The target was the sulfur carrier subunit of molybdopterin synthase from Microbacteriaceae, a small protein involved in making the molybdenum cofactor. The site lay across its beta strands and the loop at its C-terminal end.

Target sequence: MTRATLRFFAAARAAVGLDEQVVELPDDERATVGRLLAEVRPVEGTSAADWRDVLLRCSFLVDGLTTRDREQLVADGDVVDVMPPFAGG

The starting design was a helical minibinder of 90 residues: SSIFDFLRRNRAALKRLAAENPVAKALIQLFGILGGTTSEAVDILEEYFRKNRDNPKVREAVLGLLRLAYEATSDPALKAKIERVIKEVQ

Computed backbone of the complex, before any changes:
Amino acid sequence: MTRATLRFFAAARAAVGLDEQVVELPDDERATVGRLLAEVRPVEGTSAADWRDVLLRCSFLVDGLTTRDREQLVADGDVVDVMPPFAGG
Amino acid sequence: SSIFDFLRRNRAALKRLAAENPVAKALIQLFGILGGTTSEAVDILEEYFRKNRDNPKVREAVLGLLRLAYEATSDPALKAKIERVIKEVQ
């Protein structure tokens, strides 16, 4: 079992309504950033299209690695920081 | 002011900070990807510190970046914002 913590910043936090969410994946699944993001469960009342669109544009910090690659592997116990792009000013 | 202008104008100091602190290296790389303004970067630094209060490497990285941003800007409003965040982080 891979257990990882997604932490949401700024517009990503506002869009999902959560500071963080723990995700558990079975050992027979490839644990990637993209796979963890598929398990996000926003607070009720958040527009589904809005939060999915925000997450599509995010960058990530994975155990000291900055990446936009959703195929980035995630180890058990890792923290993934979810960082939205800025509005350009 | 643009974060890209800040990163470009302060490249030598940022390289030294990144070499000394892996958290700072990751945050500098992140800001190169996110774009936006220095003011928006300060907001992320504040939130990142708040989520990592128990990590001295995070405190050091955030302070280093904030101090560099403080010295680099002549905008009084941005200086005041950075000073407020530095007082919180110490």

On the target, Phe9, Leu61, Met83 and Phe86 formed a hydrophobic surface, with Arg7 and Arg13 on one side and Thr66 and Arg68 on the other. The binder met it with its second helix, through residues 26 to 34, and with its third helix and the following loop, through residues 40 to 52. All structures and binding changes described here were computed from predicted interfaces, and none was measured.

Round 1 tried E40R/I44L, and predicted binding was much weaker. The binder's Glu40 had rested against target Phe86, and its Ile44 against Met83 and Phe86. The variant had no reliable docked position, so the loss could not be divided between the charge reversal and the reshaped hydrophobic side chain. The starting sequence remained the working design.

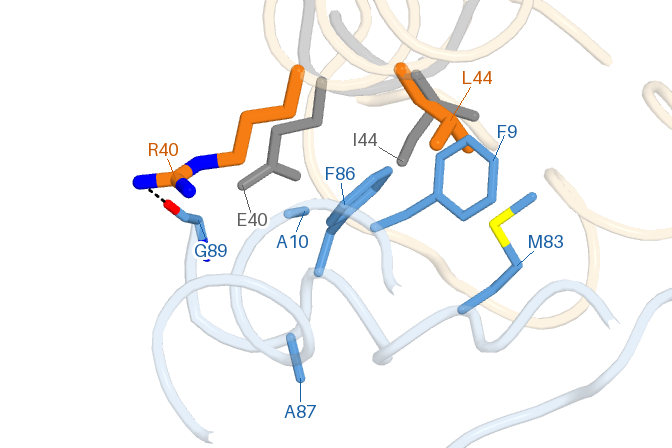
E40R/I44L near target Phe9, Met83 and Phe86, with old side chains in gray, new ones in orange and target residues in blue. Dashes in these pictures mark polar contacts in a single prediction; the text follows the consensus of the predictions, so the two can differ.

With L34Q/V85L in round 2, predicted affinity was lower. Leu34 had packed on target Met83 and Phe86, whereas Gln34 hydrogen-bonded to the backbone of Met83 and Pro84 and lay against Pro85 and Phe86. Binder position 85 made no lasting contact with either side chain. The cost could have come from burying a polar amide or from an effect of Leu85 on the fold, and the pair was dropped.

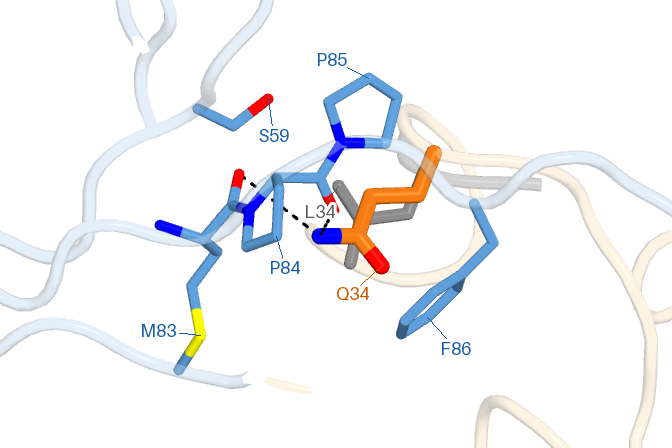
L34Q beside target Ser59, Met83, Pro84, Pro85 and Phe86.

Round 3 made the single edit K51R, which was predicted to bind better. Like lysine, the arginine touched target Phe9 and bonded to Arg7 through its main chain, but it added hydrogen bonds to the backbone of Phe8 and Asp19. A guanidinium group can donate in several directions at once, which probably outweighed the nearby positive charges of target Arg7 and Arg13. Arg51 entered the working design.

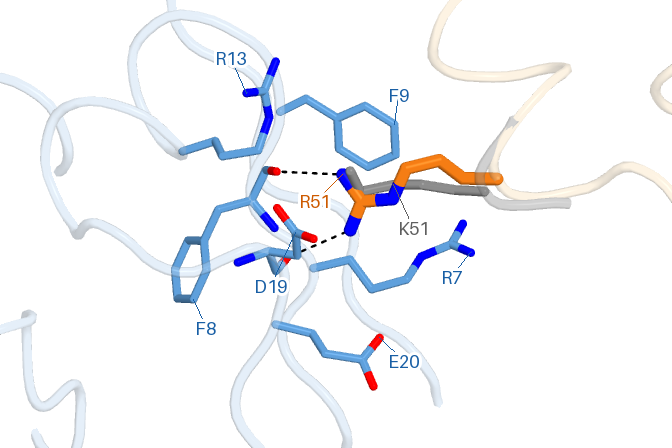
K51R among target Arg7, Phe8, Phe9, Arg13 and Asp19.

L34Q/E40L followed in round 4, and predicted binding was improved. Where Leu34 had only packed on target Phe86, Gln34 also touched Ser59 and Pro85 and hydrogen-bonded to Ser59 and the backbone of Met83 and Pro84. Leu40 kept the glutamate's contact with Phe86 and reached Ala87, while binder Leu30 and Phe31 also closed on Phe86. A more hydrophobic seat for that ring plausibly helped, although both the partner edit and the background differed from round 2, so neither residue could claim the gain. Both were kept.

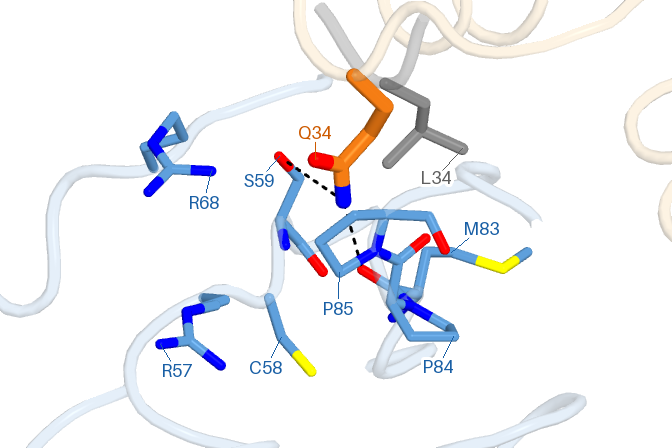
L34Q with target Arg57, Ser59, Arg68, Met83, Pro84 and Pro85.

Round 5 introduced L30S/I33A/I44R/E47Q, and predicted affinity fell sharply. These edits shortened the binder side chains covering target Thr66, Met83, Phe86 and Arg68, put a charge where Ile44 had met Phe86, and removed the acid that paired with Arg13. No dependable complex was predicted. Any of these changes might have been responsible, and all were discarded.

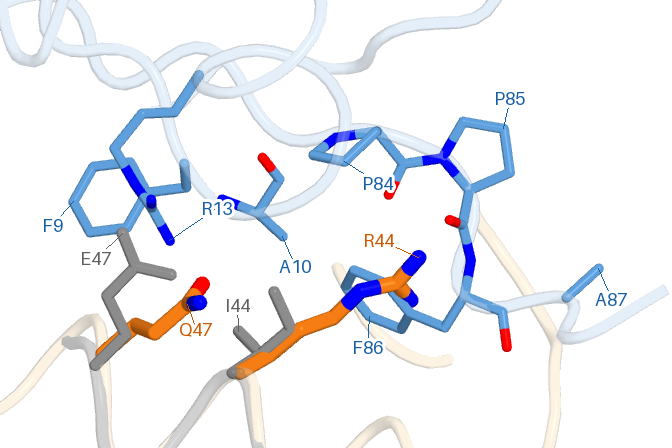
E47Q and I44R near target Phe9, Arg13 and Phe86, with the variant laid onto the earlier design's pose.

The round 6 variant, A26H/Q29F, was predicted to bind more weakly. His26 retained alanine's main-chain bond to target Thr66, added a bond to that residue's backbone, and touched Gly64 and Leu65. Phe29 lay on Thr66 as glutamine had, and the main chain of binder Ile33 bonded to Arg68. These added contacts did not explain the decline, and the edits were set aside.

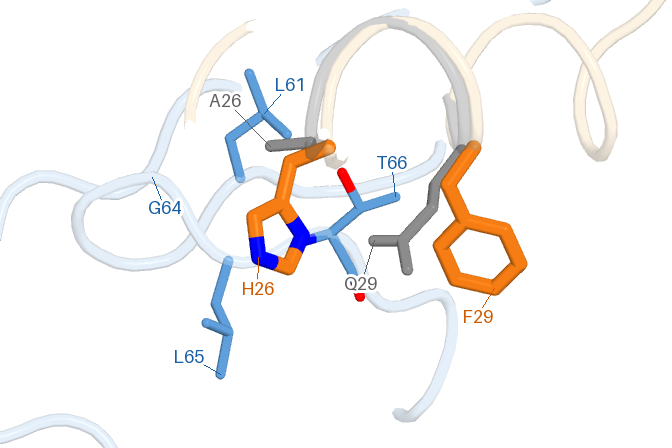
A26H/Q29F beside target Gly64, Leu65 and Thr66.

In round 7, A26P/A41V left predicted binding essentially unchanged. Pro26 kept the main-chain bond to target Thr66 and added a contact with Gly64, and binder Leu30 reached Leu61. Val41 just grazed Phe86, from a position where alanine had made no consistent contact. The additions seemed too small to matter, and the working design stayed as it was.

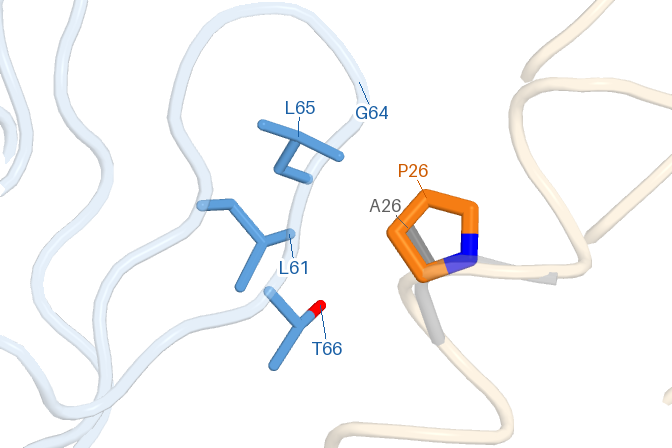
A26P beside target Leu61, Gly64, Leu65 and Thr66.

F4L, in round 8, made no real difference to predicted affinity. Position 4 sat in the binder's first helix, where neither phenylalanine nor leucine had a stable contact with the target. The edit was not adopted at this point.

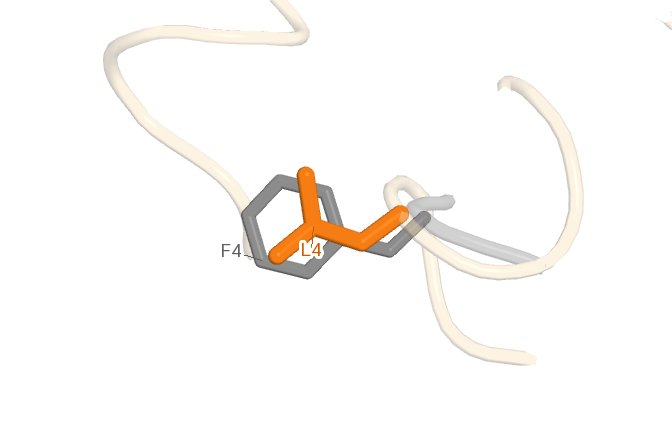
F4L, with no target residue close enough to be drawn.

Round 9 combined A26I/I44H/E47N/N52D and was predicted to bind far worse. Ala26 had bonded to target Thr66, Ile44 had packed on Phe86, Glu47 had engaged Phe9, Ala10 and Arg13, and Asn52 had bonded to Arg7. The variant could not be placed with confidence and was rejected. As in round 5, a more polar residue at 44 and the lost acid at 47 were plausible causes, but neither was isolated.

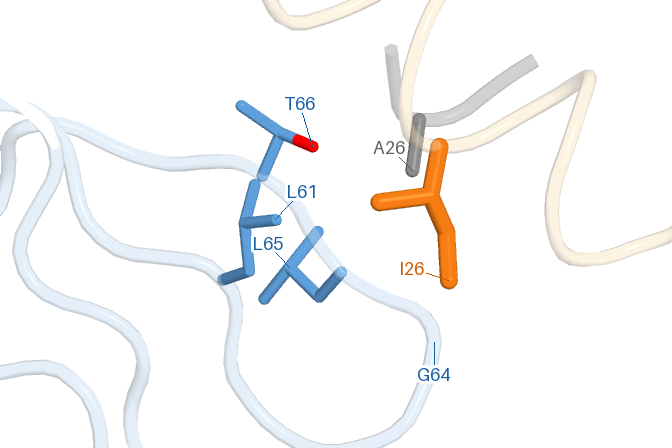
A26I near target Leu61, Gly64, Leu65 and Thr66.

For A26Y/R51Q in round 10, predicted binding was greatly reduced, and again no trustworthy pose emerged. Glutamine was probably too short to reproduce the bonds from Arg51 to the backbone of target Phe8 and Asp19. The bulky tyrosine replacing Ala26 next to target Thr66 may also have contributed. Neither edit was retained.

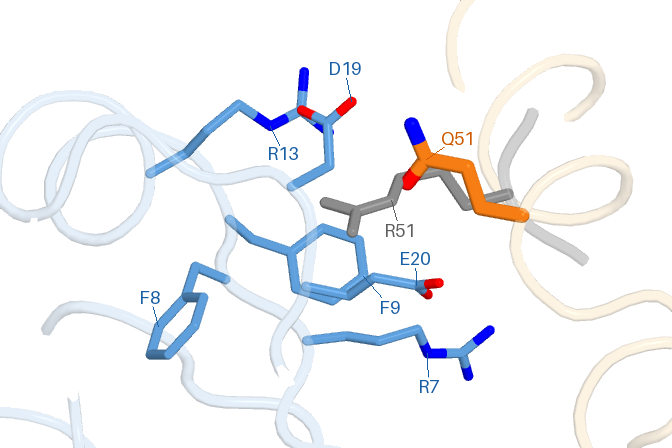
R51Q among target Arg7, Phe8, Phe9, Arg13 and Asp19.

Round 11 tested A26P alone, with predicted affinity about the same. The proline touched target Leu61, Gly64 and Leu65 and preserved the bond to Thr66. Nearby, binder Gln29 traded packing on Thr66 for a hydrogen bond to its backbone, and Leu30 and Ile33 gained contacts, while Leu40 lost Ala87. The interface appeared to rearrange without net benefit, so Ala26 stayed.

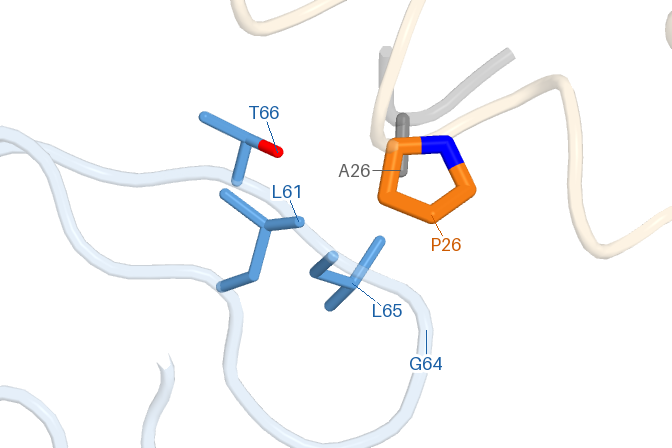
A26P against target Leu61, Gly64, Leu65 and Thr66.

Predicted binding was likewise unchanged by E20Q in round 12. This edit removed a charge from the binder's first helix, but neither the acid nor the amide engaged the target in any steady way. The working design kept its glutamate.

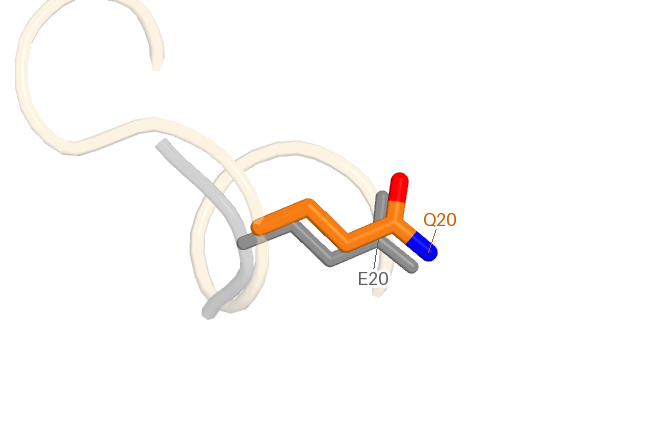
E20Q on the binder, with no target residue near enough to be shown.

Round 13 brought L27V/I44K/Y48L/R51M, and predicted binding was far weaker. Leu27 had only brushed target Leu61, but Ile44 had packed on Phe86 and Tyr48 had spanned Phe9, Leu61 and Met83. Methionine could not supply the side-chain hydrogen bonds of Arg51. With several contacts disturbed together and no credible pose to inspect, the cause stayed unresolved, and the variant was dropped.

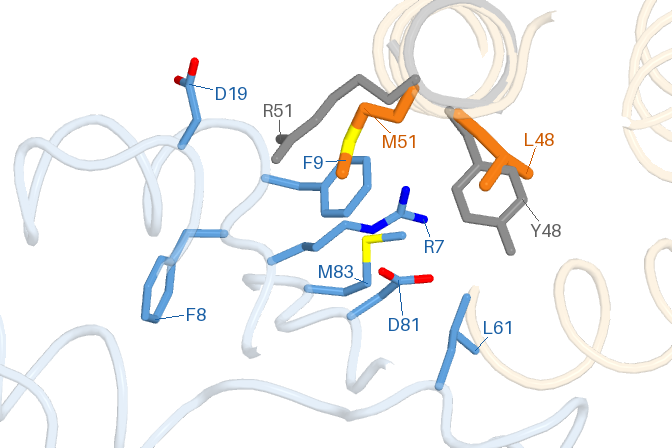
R51M and Y48L near target Arg7, Phe9, Asp19, Leu61 and Met83, with the variant laid onto the earlier design's pose.

In round 14, F4L/A26P/A41V/A69M was predicted to bind more tightly. Pro26 added its contact with target Gly64, and Val41 now packed on Phe86, which alanine had not done. Binder Gln34 gained a bond to the backbone of Arg57, and Ile44 reached Phe9, while positions 4 and 69 stayed off the interface. F4L and A26P/A41V had been neutral before, so Met69 or the combination may have adjusted how the helices sat, though A69M was never tried alone. All four edits joined the working design.

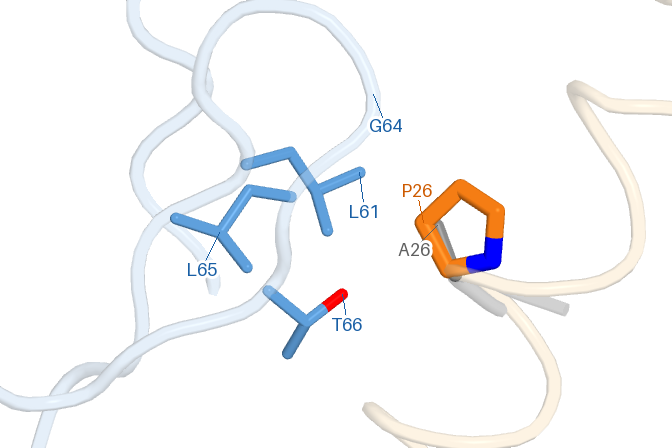
A26P near target Leu61, Gly64, Leu65 and Thr66.

Round 15 reversed a charge with R51E, and predicted affinity was much lower. Glu51 still touched target Phe9 and formed a salt bridge with Arg13, but the bonds to Arg7, Phe8 and Asp19 disappeared. Farther off, binder Thr37 lost a main-chain bond to Phe86, Gln34 lost Arg57, and Ile44 lost Phe9. Donating hydrogen bonds to the target backbone seemed to matter more here than matching the local charge, and Arg51 stayed.

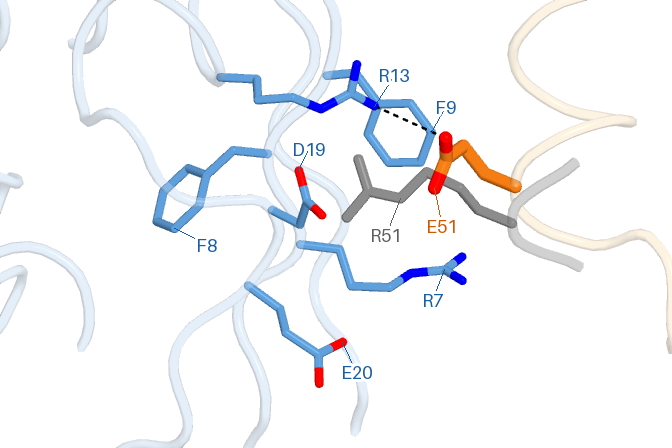
R51E among target Arg7, Phe8, Phe9, Arg13 and Asp19.

L30Q/N52D, in round 16, was predicted to bind much more weakly. Gln30 bonded to target Ser59 and the backbone of Phe60 but gave up leucine's packing on Phe86. Asp52 replaced asparagine's hydrogen bond to Arg7 with a salt bridge, while binder Arg51 lost its bond to Arg7 and Gln34 its bond to Pro84. The new polar contacts may not have repaid the cost of burying an amide and disturbing existing bonds. The pair was rejected without separating its effects.

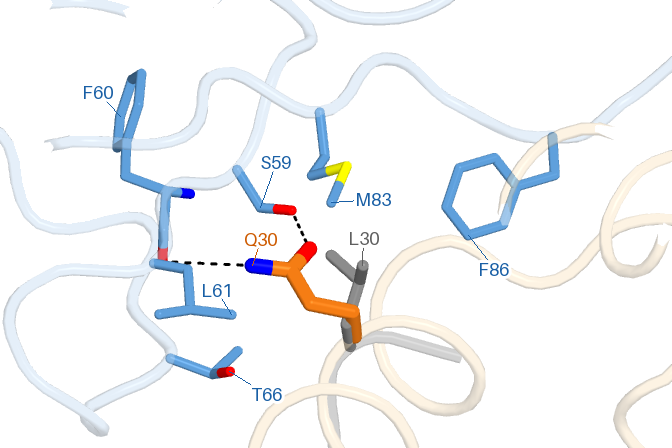
L30Q with target Ser59, Phe60, Thr66, Met83 and Phe86.

With G35N/I44Y in round 17, predicted binding was strongly reduced. Tyr44 touched the same target residues as isoleucine, namely Phe9, Met83 and Phe86, and Asn35, much like glycine, only skimmed Phe86 and Ala87. However, binder Thr37 lost its bond to Phe86, and Gln34 lost its bond to Arg57 and its packing on Ser59. Either the larger ring or the loss of a flexible loop glycine could have shifted the fit. Neither edit was kept.

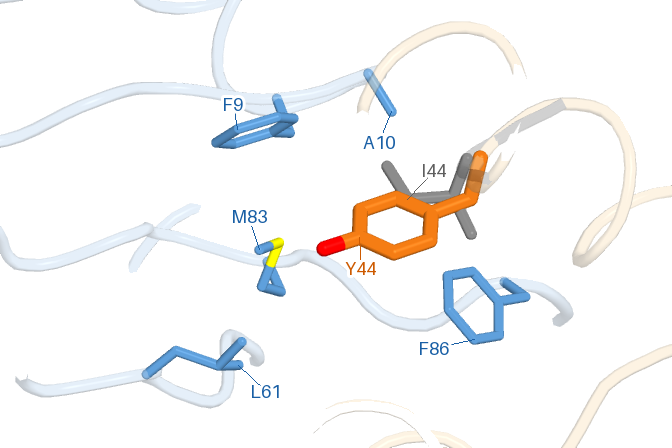
I44Y against target Phe9, Leu61, Met83 and Phe86.

Round 18 tried P26K/Q29R, and predicted affinity held about level. Lys26 kept proline's contacts with target Gly64 and Thr66 and added a bond to the backbone of Asp63. Arg29 lay on Thr66 like glutamine and also bonded to its backbone. Such bonds at the rim probably competed with water and earned little, so the working design was left alone.

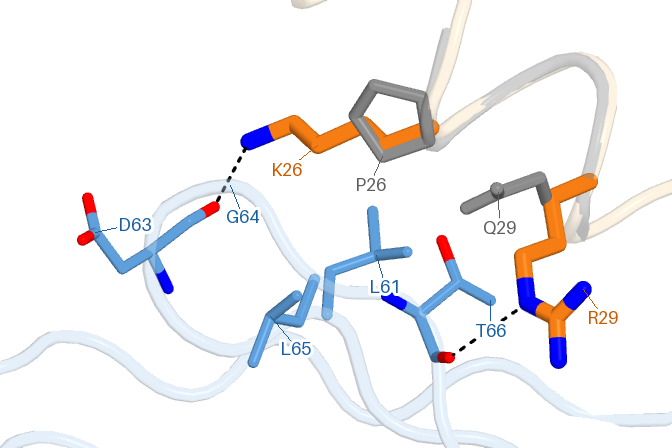
P26K/Q29R beside target Asp63, Gly64, Leu65 and Thr66.

E47F, in round 19, was predicted to bind far worse. Glu47 had packed on target Phe9, bonded to the backbone of Ala10 and formed a salt bridge with Arg13, whereas Phe47 held no consistent contact at all. Binder Gln34 also lost its bond to Arg57 and its packing on Ser59. This single edit suggested that the position needed a carboxylate, in keeping with the earlier variants carrying amides there, and it was discarded.

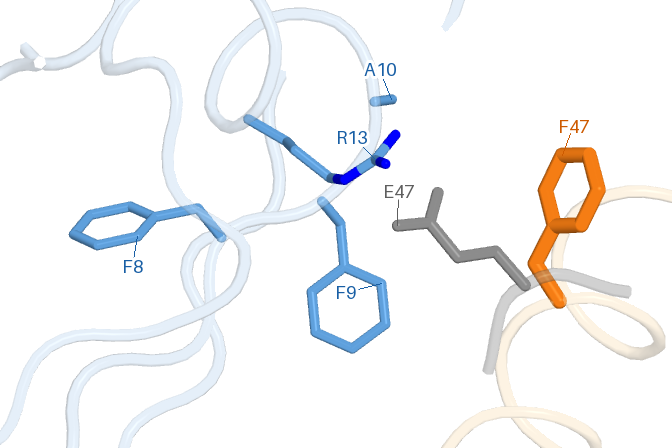
E47F near target Phe8, Phe9, Ala10 and Arg13.

The best design overall was the one from round 14, which differed from the start by F4L/A26P/L34Q/E40L/A41V/K51R/A69M. Its interface was modelled with confidence, and it was predicted to bind far more tightly than the starting design.

Final sequence: SSILDFLRRNRAALKRLAAENPVAKPLIQLFGIQGGTTSLVVDILEEYFRRNRDNPKVREAVLGLLRLMYEATSDPALKAKIERVIKEVQ

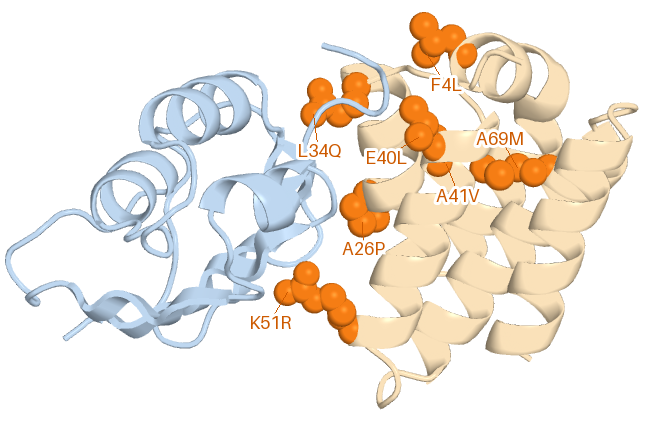
The whole final complex, with the target in pale blue, the binder in pale orange and side chains that differ from the start as orange spheres.

For this target, the predictions favored a hydrophobic centre held by specific polar contacts. Binder Leu30, Phe31, Leu40, Val41 and Ile44 surrounded target Phe86, while Tyr48 covered Phe9, Leu61 and Met83. Beside them, Gln34 bonded to target Ser59, Arg68 and the backbone of Arg57, Met83 and Pro84, although its value was never isolated. The clearest preferences, each backed by single edits, were glutamate at binder position 47, facing target Ala10 and Arg13, and arginine at 51, reaching the backbone of Phe8 and Asp19.

The predictions argued against an aromatic residue at 47 or an acid at 51, however attractive a new salt bridge looked. They also favored keeping Ile44, Leu30 and Asn52, since every variant replacing them was predicted to bind far worse, though always alongside other edits. Binder positions 4 and 20 tolerated the edits tried, and the rim at 26 and 29 accepted proline or basic side chains, while variants with rings such as histidine, tyrosine or phenylalanine there had lower predicted affinity. Extra contacts at that rim did not by themselves improve predicted binding.